Nanobody mutations against a Rhizobium/Agrobacterium DUF982 protein

The surface covered by this nanobody was a mostly helical face of a DUF982 domain-containing protein from the Rhizobium/Agrobacterium group, together with an adjoining loop and the end of the chain. It offered a mixture of aromatic, aliphatic and charged side chains. All structures and binding changes here were predicted by computation, and none was measured.

Target sequence: MTEEDFCRRFITQIELLCSDGRKPFGLVPRWYAMVVASRYWRECGQDGMSPEECAIEDSAYWEDDRRP

Starting nanobody: EVQLVESGGGLVQAGGSLRLSCAASGFTISDSVMGWYRQAPGKQRVVVASIVGENLTDYANSVKGRFTISRDNAKNTVYLQMNSLKPEDTAVYYCARFDYNGDPWRLSWGQGTQVTVSS

In silico complex, binder last:
Amino acid sequence: MTEEDFCRRFITQIELLCSDGRKPFGLVPRWYAMVVASRYWRECGQDGMSPEECAIEDSAYWEDDRRP
Amino acid sequence: EVQLVESGGGLVQAGGSLRLSCAASGFTISDSVMGWYRQAPGKQRVVVASIVGENLTDYANSVKGRFTISRDNAKNTVYLQMNSLKPEDTAVYYCARFDYNGDPWRLSWGQGTQVTVSS
Repeated sequence: MTEEDFCRRFITQIELLCSDGRKPFGLVPRWYAMVVASRYWRECGQDGMSPEECAIEDSAYWEDDRRP
Repeated sequence: EVQLVESGGGLVQAGGSLRLSCAASGFTISDSVMGWYRQAPGKQRVVVASIVGENLTDYANSVKGRFTISRDNAKNTVYLQMNSLKPEDTAVYYCARFDYNGDPWRLSWGQGTQVTVSS
């Protein structure tokens, strides 16, 4: 799988996870996903995770980062 | 070390204007996702405006047309111009950086600056 194909699928999945109105850290879902996708390509590829699995794992952090 | 320092808050009458500043150090704002968030007493912190790159800005519906996020890369500073202020805008305003190089990913916050809008 190419980086381009991985990132496209990752971004699509982030947008789907946000279809209920959630925003990752309050950010536009597509913009957020574009910023982080390349790092997931490099890191998730080592673990054999799909782009969709990586996106789901990322979403676990969205609600735990409230501050102050 | 990453630091974000907000300034420019204060007391203003409804209909007035304020300009908030966020001086950043320890990273380059042009390479980052930056935002302004606010927290009213007893409420959750919510996004007000965000900026990615030079041309990509987004605003909460309650502030569209009144607030403008911008940046000055030479000063490594993000601004929030707030016009036509309403009492509902009263909150502590926080500058934030999305730290996508961290583990786990998270927002890095400034100390906050109080904005109080009197009717």

Each candidate was built from the best design so far, called the reference, and compared with it. Mutations always refer to the nanobody. The starting design had no reliable placement on the target, so what its residues touched was unknown.

Candidate 1 combined Thr57→Glu + Asp58→Glu + Gly102→Leu, making CDR2 more acidic and giving CDR3 an extra hydrophobic side chain. The predicted effect was negative. No dependable binding mode emerged, so contacts could not explain the result.

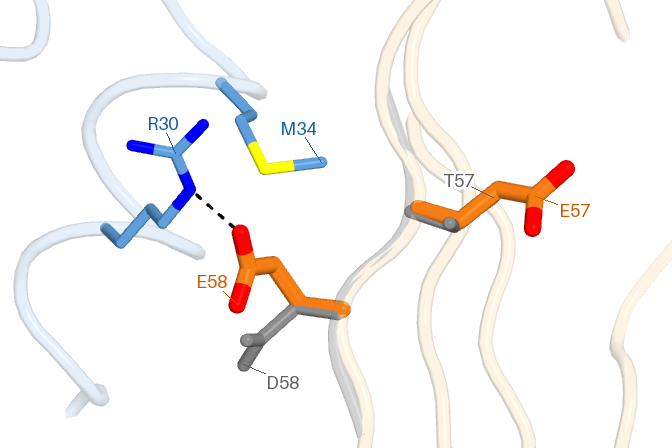
Asp58→Glu and Thr57→Glu near target Arg30 and Met34, with the old binder overlaid on the new pose, old side chains gray, new ones orange and target residues blue. Throughout, dashed lines are the polar contacts of just the one model drawn; some don't hold up in repeat predictions, and the text doesn't count them.

Candidate 2, Ser50→Ala + Phe98→Tyr, removed a hydroxyl from CDR2 and added one to a CDR3 ring. This modest exchange was computed to be unfavorable, and the placement stayed uncertain.

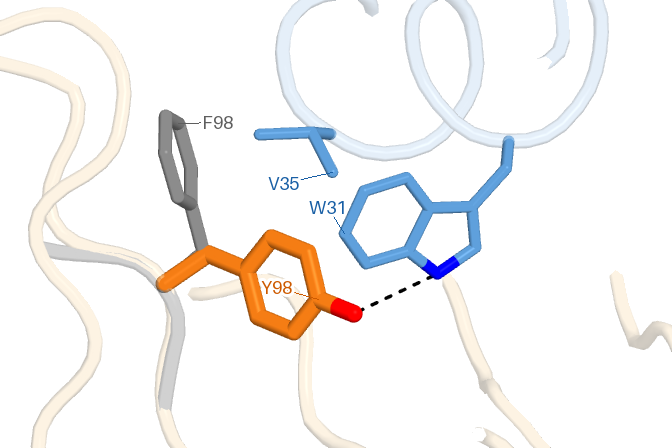
Phe98→Tyr near target Trp31 and Val35, with the old binder overlaid on the new pose.

In candidate 3, Asp58→Tyr + Gly102→Trp + Arg106→Gln put an aromatic ring into each of CDR2 and CDR3 while removing two charges. The set was expected to hurt. Large rings can bury considerable surface, but these did not yield a settled complex.

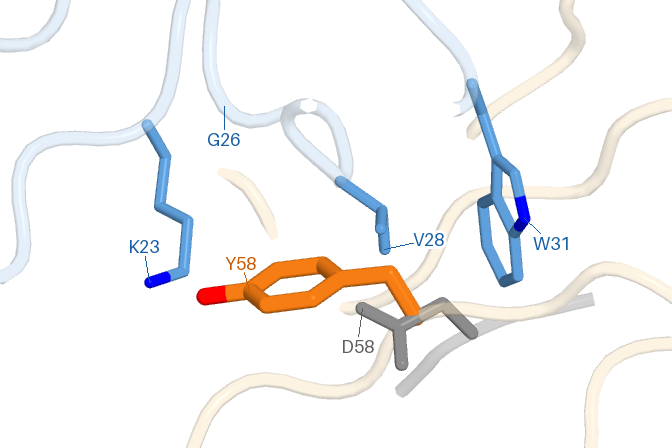
Asp58→Tyr with target Lys23, Gly26, Val28 and Trp31.

Candidate 4 changed only CDR3, with Asn101→Tyr + Pro104→Met + Leu107→Asn lifting proline's backbone restraint and redistributing polar and hydrophobic groups. Its predicted effect was negative, with no trustworthy geometry to show why.

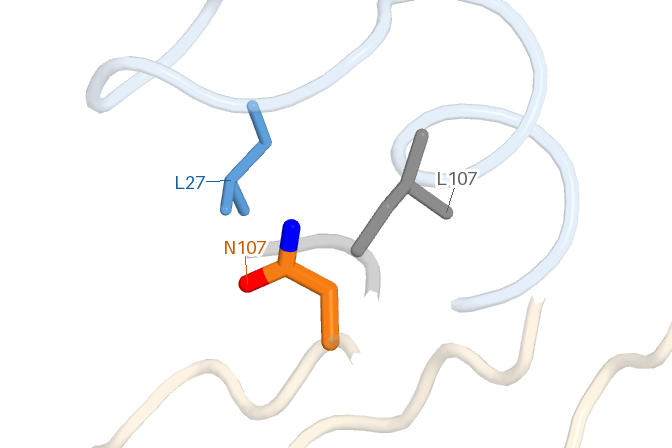
Leu107→Asn near target Leu27, with the old binder superimposed on the new pose.

Val33→Leu + Asp58→Phe, in candidate 5, enlarged a CDR1 side chain and replaced a CDR2 acid with a nonpolar ring. The pair was computed to be unfavorable. The extra hydrophobic bulk left the nanobody's position unresolved.

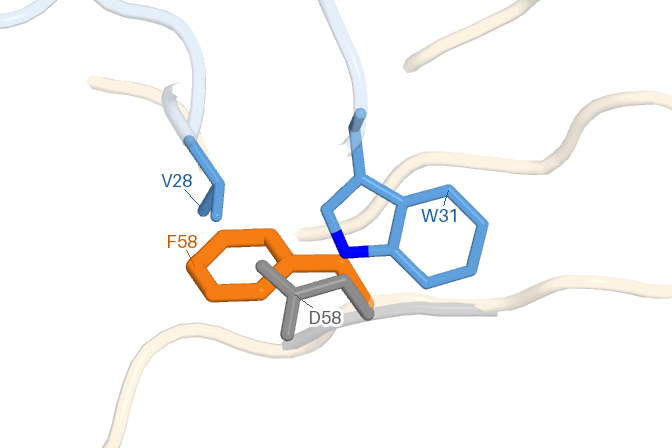
Asp58→Phe near target Val28 and Trp31, with the old binder overlaid on the new pose.

Candidate 6 carried Asp58→Leu + Phe98→Ile + Pro104→Thr, removing the same acid and placing two beta-branched residues in CDR3. These mutations were expected to hurt, and no clear interface formed.

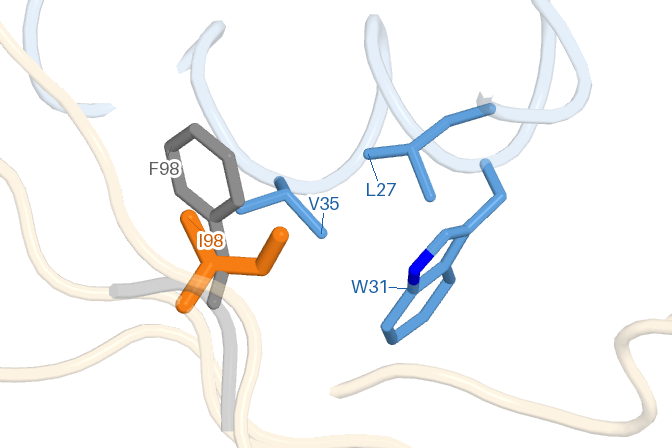
Phe98→Ile with target Leu27, Trp31 and Val35, the old binder superimposed on the new pose.

For candidate 7, Thr57→Ile + Gly102→Arg + Leu107→Tyr made CDR2 more hydrophobic and gave CDR3 a positive charge and a phenol ring. The predicted effect was negative. Replacing glycine can restrict a loop's shapes, although the model was too uncertain to establish that here.

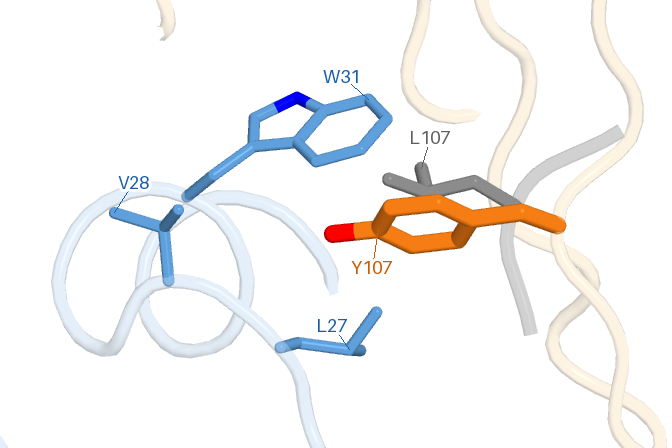
Leu107→Tyr near target Leu27, Val28 and Trp31, with the old binder overlaid on the new pose.

Candidate 8, Phe98→Leu + Tyr100→Arg + Leu107→Glu, stripped two rings from CDR3 and introduced opposite charges. The combination was computed to be unfavorable, and neither charge could be assigned a partner on the target.

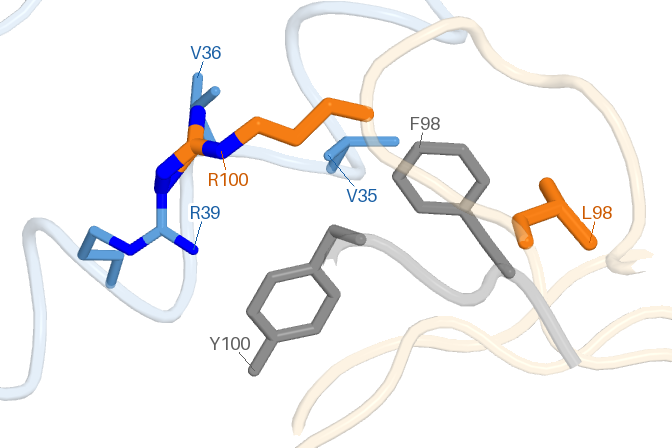
Phe98→Leu and Tyr100→Arg near target Val35, Val36 and Arg39, with the old binder overlaid on the new pose.

With Phe98→Ile + Tyr100→Leu + Leu107→Tyr, candidate 9 made those two aromatic positions aliphatic and added a ring farther along CDR3. It was expected to hurt binding, and its orientation remained doubtful.

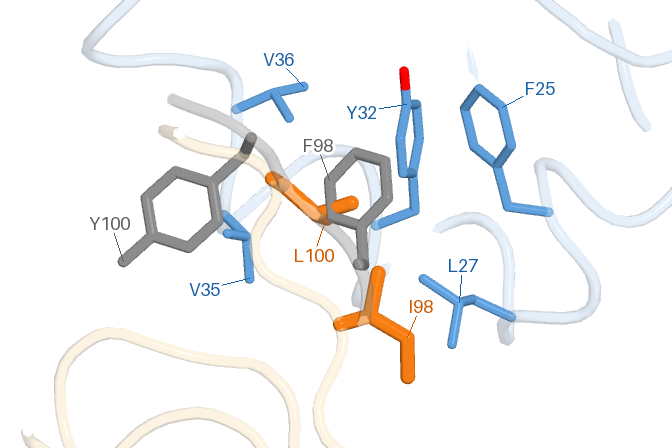
Tyr100→Leu and Phe98→Ile with target Phe25, Leu27, Tyr32, Val35 and Val36.

Candidate 10 used Leu56→Ile + Thr57→Leu + Gly102→Trp, adding hydrophobic surface to both CDR2 and CDR3. Here the predicted effect was negative, without a credible pose to interpret.

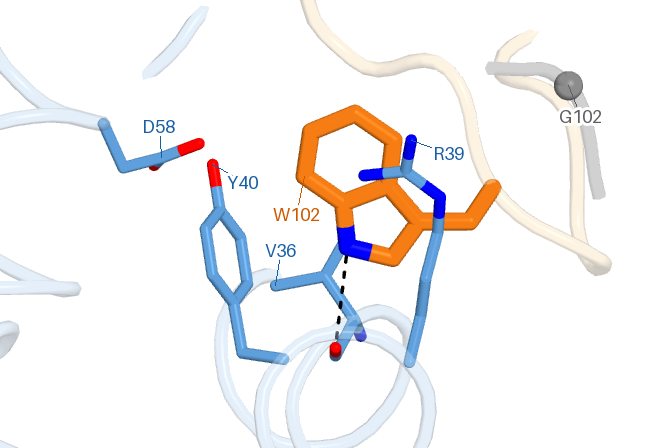
Gly102→Trp near the target's Val36, Arg39, Tyr40 and Asp58, with the old binder superimposed on the new pose.

In candidate 11, Asp58→Tyr + Phe98→Tyr + Tyr100→Glu effectively moved an acid from CDR2 to CDR3 while keeping position 98 aromatic. This was computed to be unfavorable. The placement was still ambiguous, and the starting design remained the reference.

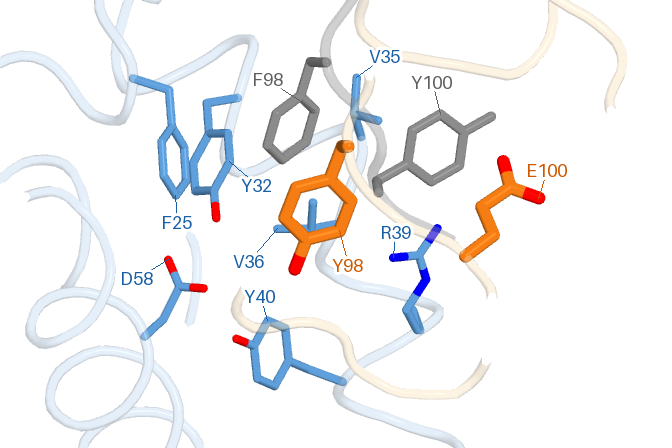
Phe98→Tyr and Tyr100→Glu with target residues including Phe25, Tyr32, Val35 and Arg39.

Candidate 12, Phe98→Leu + Tyr100→Ser, replaced two CDR3 rings with an aliphatic side chain and a small polar one. The predicted effect was strongly positive, and both mutations were carried into the new reference.

An interface could now be read. Nanobody Leu98 nestled against target Leu27, Tyr32 and Val35. Ser100 touched target Val35 and hydrogen-bonded to its backbone, while the serine's own backbone bonded to target Arg39. Leucine may have fitted this hydrophobic patch more easily than a rigid phenyl ring, with serine making room nearby. Neither mutation was tested alone, however, and Leu98 had also appeared in candidate 8, so the accompanying residues evidently mattered.

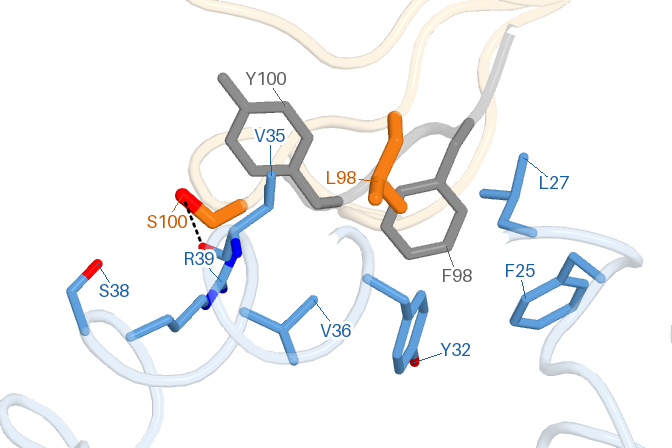
Phe98→Leu and Tyr100→Ser with target residues including Leu27, Tyr32, Val35 and Arg39.

Candidate 13 introduced Ser100→Tyr + Pro104→Arg + Trp105→Tyr in CDR3. In the reference, Ser100 made the bonds to target Val35 and Arg39, Pro104 had no consistent partner, and Trp105 lay against target Val36, Arg39 and Tyr40. The set was expected to help, and this candidate became the reference.

The restored Tyr100 gave up serine's hydrogen bonds and rested on target Arg39, while Arg104 reached target Tyr61. Tyr105 kept tryptophan's partners, added target Phe25 and hydrogen-bonded to target Arg39. Arginine's flat, charged end pairs well with aromatic rings, which plausibly suited both positions 100 and 104.

The whole nanobody also shifted. Its Val33 moved from target Trp31 to Val35, its Leu98 exchanged target Leu27 for Phe25, and its framework Arg45 left target Pro68. With so much changing together, no single mutation could take the credit.

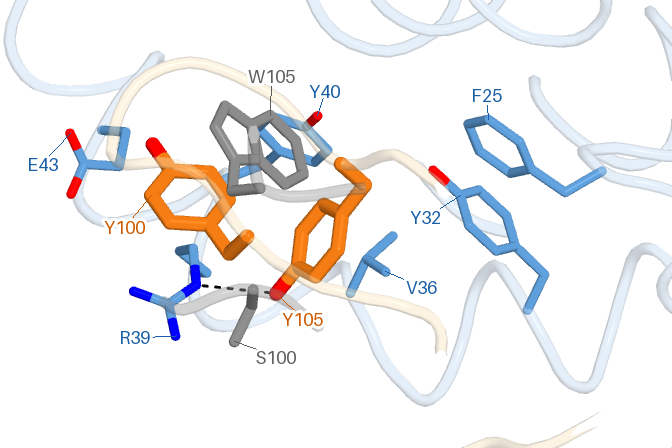
Trp105→Tyr and Ser100→Tyr near target Phe25, Val36, Arg39 and Tyr40, with the old binder overlaid on the new pose.

Candidate 14 shortened two side chains through Leu56→Val + Tyr105→Val. Leu56 in CDR2 had leaned on target Trp31, and Tyr105 had spanned target Phe25, Val36, Arg39 and Tyr40. The pair was computed to be highly unfavorable and was dropped.

Val56 still met target Trp31. Val105 touched target Tyr32, Val36 and Tyr40, but lost Phe25 and both the packing and the hydrogen bond with Arg39. Position 105 was therefore the likelier cause, since valine lacks tyrosine's reach and hydroxyl, though a cost at position 56 could not be excluded.

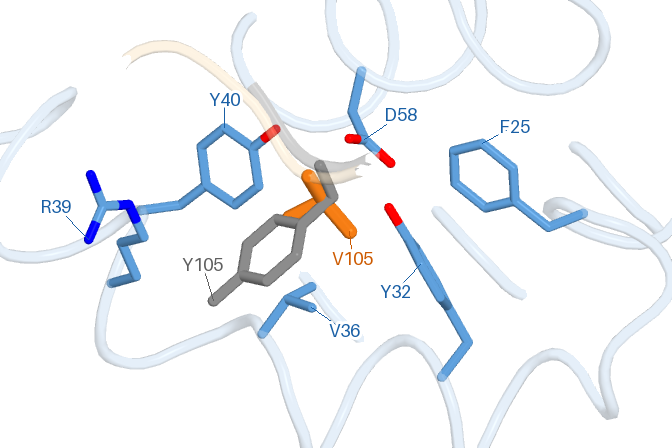
Tyr105→Val with target residues including Phe25, Tyr32, Val36, Arg39 and Tyr40.

Candidate 15 carried Asp58→Glu + Tyr100→Lys + Arg106→Glu. Nanobody Asp58 had formed a salt bridge with target Lys23 while contacting target Val28 and Trp31. Tyr100 had rested on target Arg39, and Arg106 had only grazed target Phe25 and Asp65. These mutations were expected to hurt considerably, leaving the reference unchanged.

Glu58 kept the packing but lost the salt bridge, suggesting that length mattered as well as charge. Lys100 contacted target Arg39, Tyr40 and Glu43 and formed a salt bridge with the glutamate, but its positive charge sat close to that of Arg39. Glu106 merely brushed target Phe25. Elsewhere, nanobody Asp99 gained a salt bridge to target Arg39, Tyr105 lost its packing and hydrogen bond with that arginine, and Val33 lost target Leu27. The new ion pairs apparently could not repay the repulsion and the disrupted contacts.

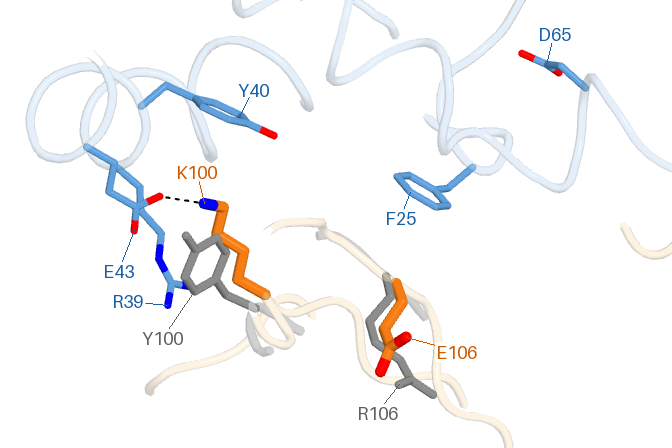
Tyr100→Lys and Arg106→Glu with target Phe25, Arg39, Tyr40, Glu43 and Asp65.

Candidate 16 altered consecutive CDR3 residues with Tyr105→Trp + Arg106→His + Leu107→Ile. Tyr105 had bonded to target Arg39 amid Phe25, Val36 and Tyr40, and Arg106 had been peripheral. Leu107 had touched target Phe25, with its backbone hydrogen-bonded to target Asp65. The predicted effect was negative, and the reference stood.

Trp105 retained target Val36, Arg39 and Tyr40 but lacked the Phe25 contact and the hydrogen bond, as it had in candidate 12. His106 only skimmed target Phe25, and Ile107 stayed against that ring but lost the bond to target Asp65. Tryptophan cannot accept a hydrogen bond as tyrosine's hydroxyl can, and isoleucine's branching may have disturbed the backbone. Either could have contributed.

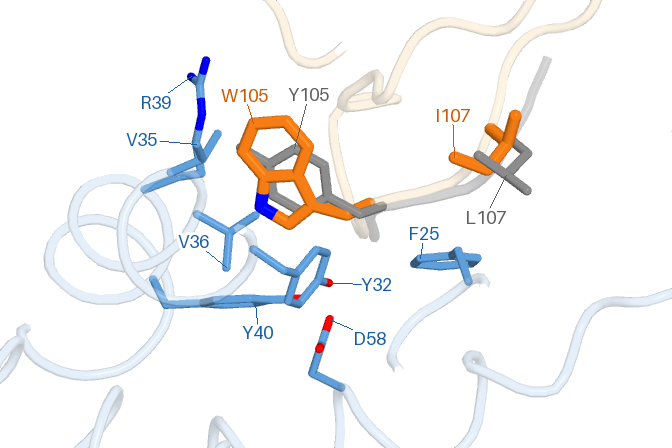
Tyr105→Trp and Leu107→Ile with target residues including Phe25, Val36, Arg39 and Tyr40.

The best design overall was candidate 13, which differed from the start by Phe98→Leu + Pro104→Arg + Trp105→Tyr, position 100 having returned to tyrosine. Together these mutations were computed to be highly favorable, although the modelled interface carried only moderate confidence.

Final nanobody: EVQLVESGGGLVQAGGSLRLSCAASGFTISDSVMGWYRQAPGKQRVVVASIVGENLTDYANSVKGRFTISRDNAKNTVYLQMNSLKPEDTAVYYCARLDYNGDRYRLSWGQGTQVTVSS

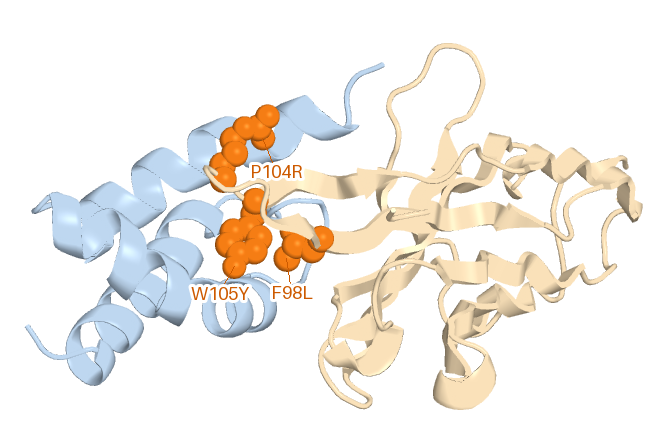
The whole final complex, with the target pale blue, the nanobody pale orange and side chains that differ from the start shown as orange spheres.

Against this target, the predictions favored a CDR3 with leucine at 98 against target Phe25 and Tyr32, tyrosine at 100 on target Arg39, and arginine at 104 on target Tyr61. They also favored tyrosine at 105, combining broad packing with a hydrogen bond to target Arg39, and leucine at 107, linking target Phe25 and Asp65. Serine was workable at 100, so a ring there did not appear essential.

Outside CDR3, the preferred model used aliphatic side chains, with Val33 on target Leu27 and Val35, and Val52 and Leu56 on target Trp31. A short acid at nanobody position 58 paired with target Lys23. The framework contributed too, as Tyr37 bonded to the backbone of target Phe25, Val47 met target Gly26 and Trp109 met target Asp65.

Since mutations always came in groups, the cautions remained inferences. The predictions argued against shrinking position 105 to valine, placing a positive charge at 100 beside target Arg39, or adding bulk at 102. They favored keeping the nanobody's Asp58 and Leu107, even over close relatives such as glutamate and isoleucine.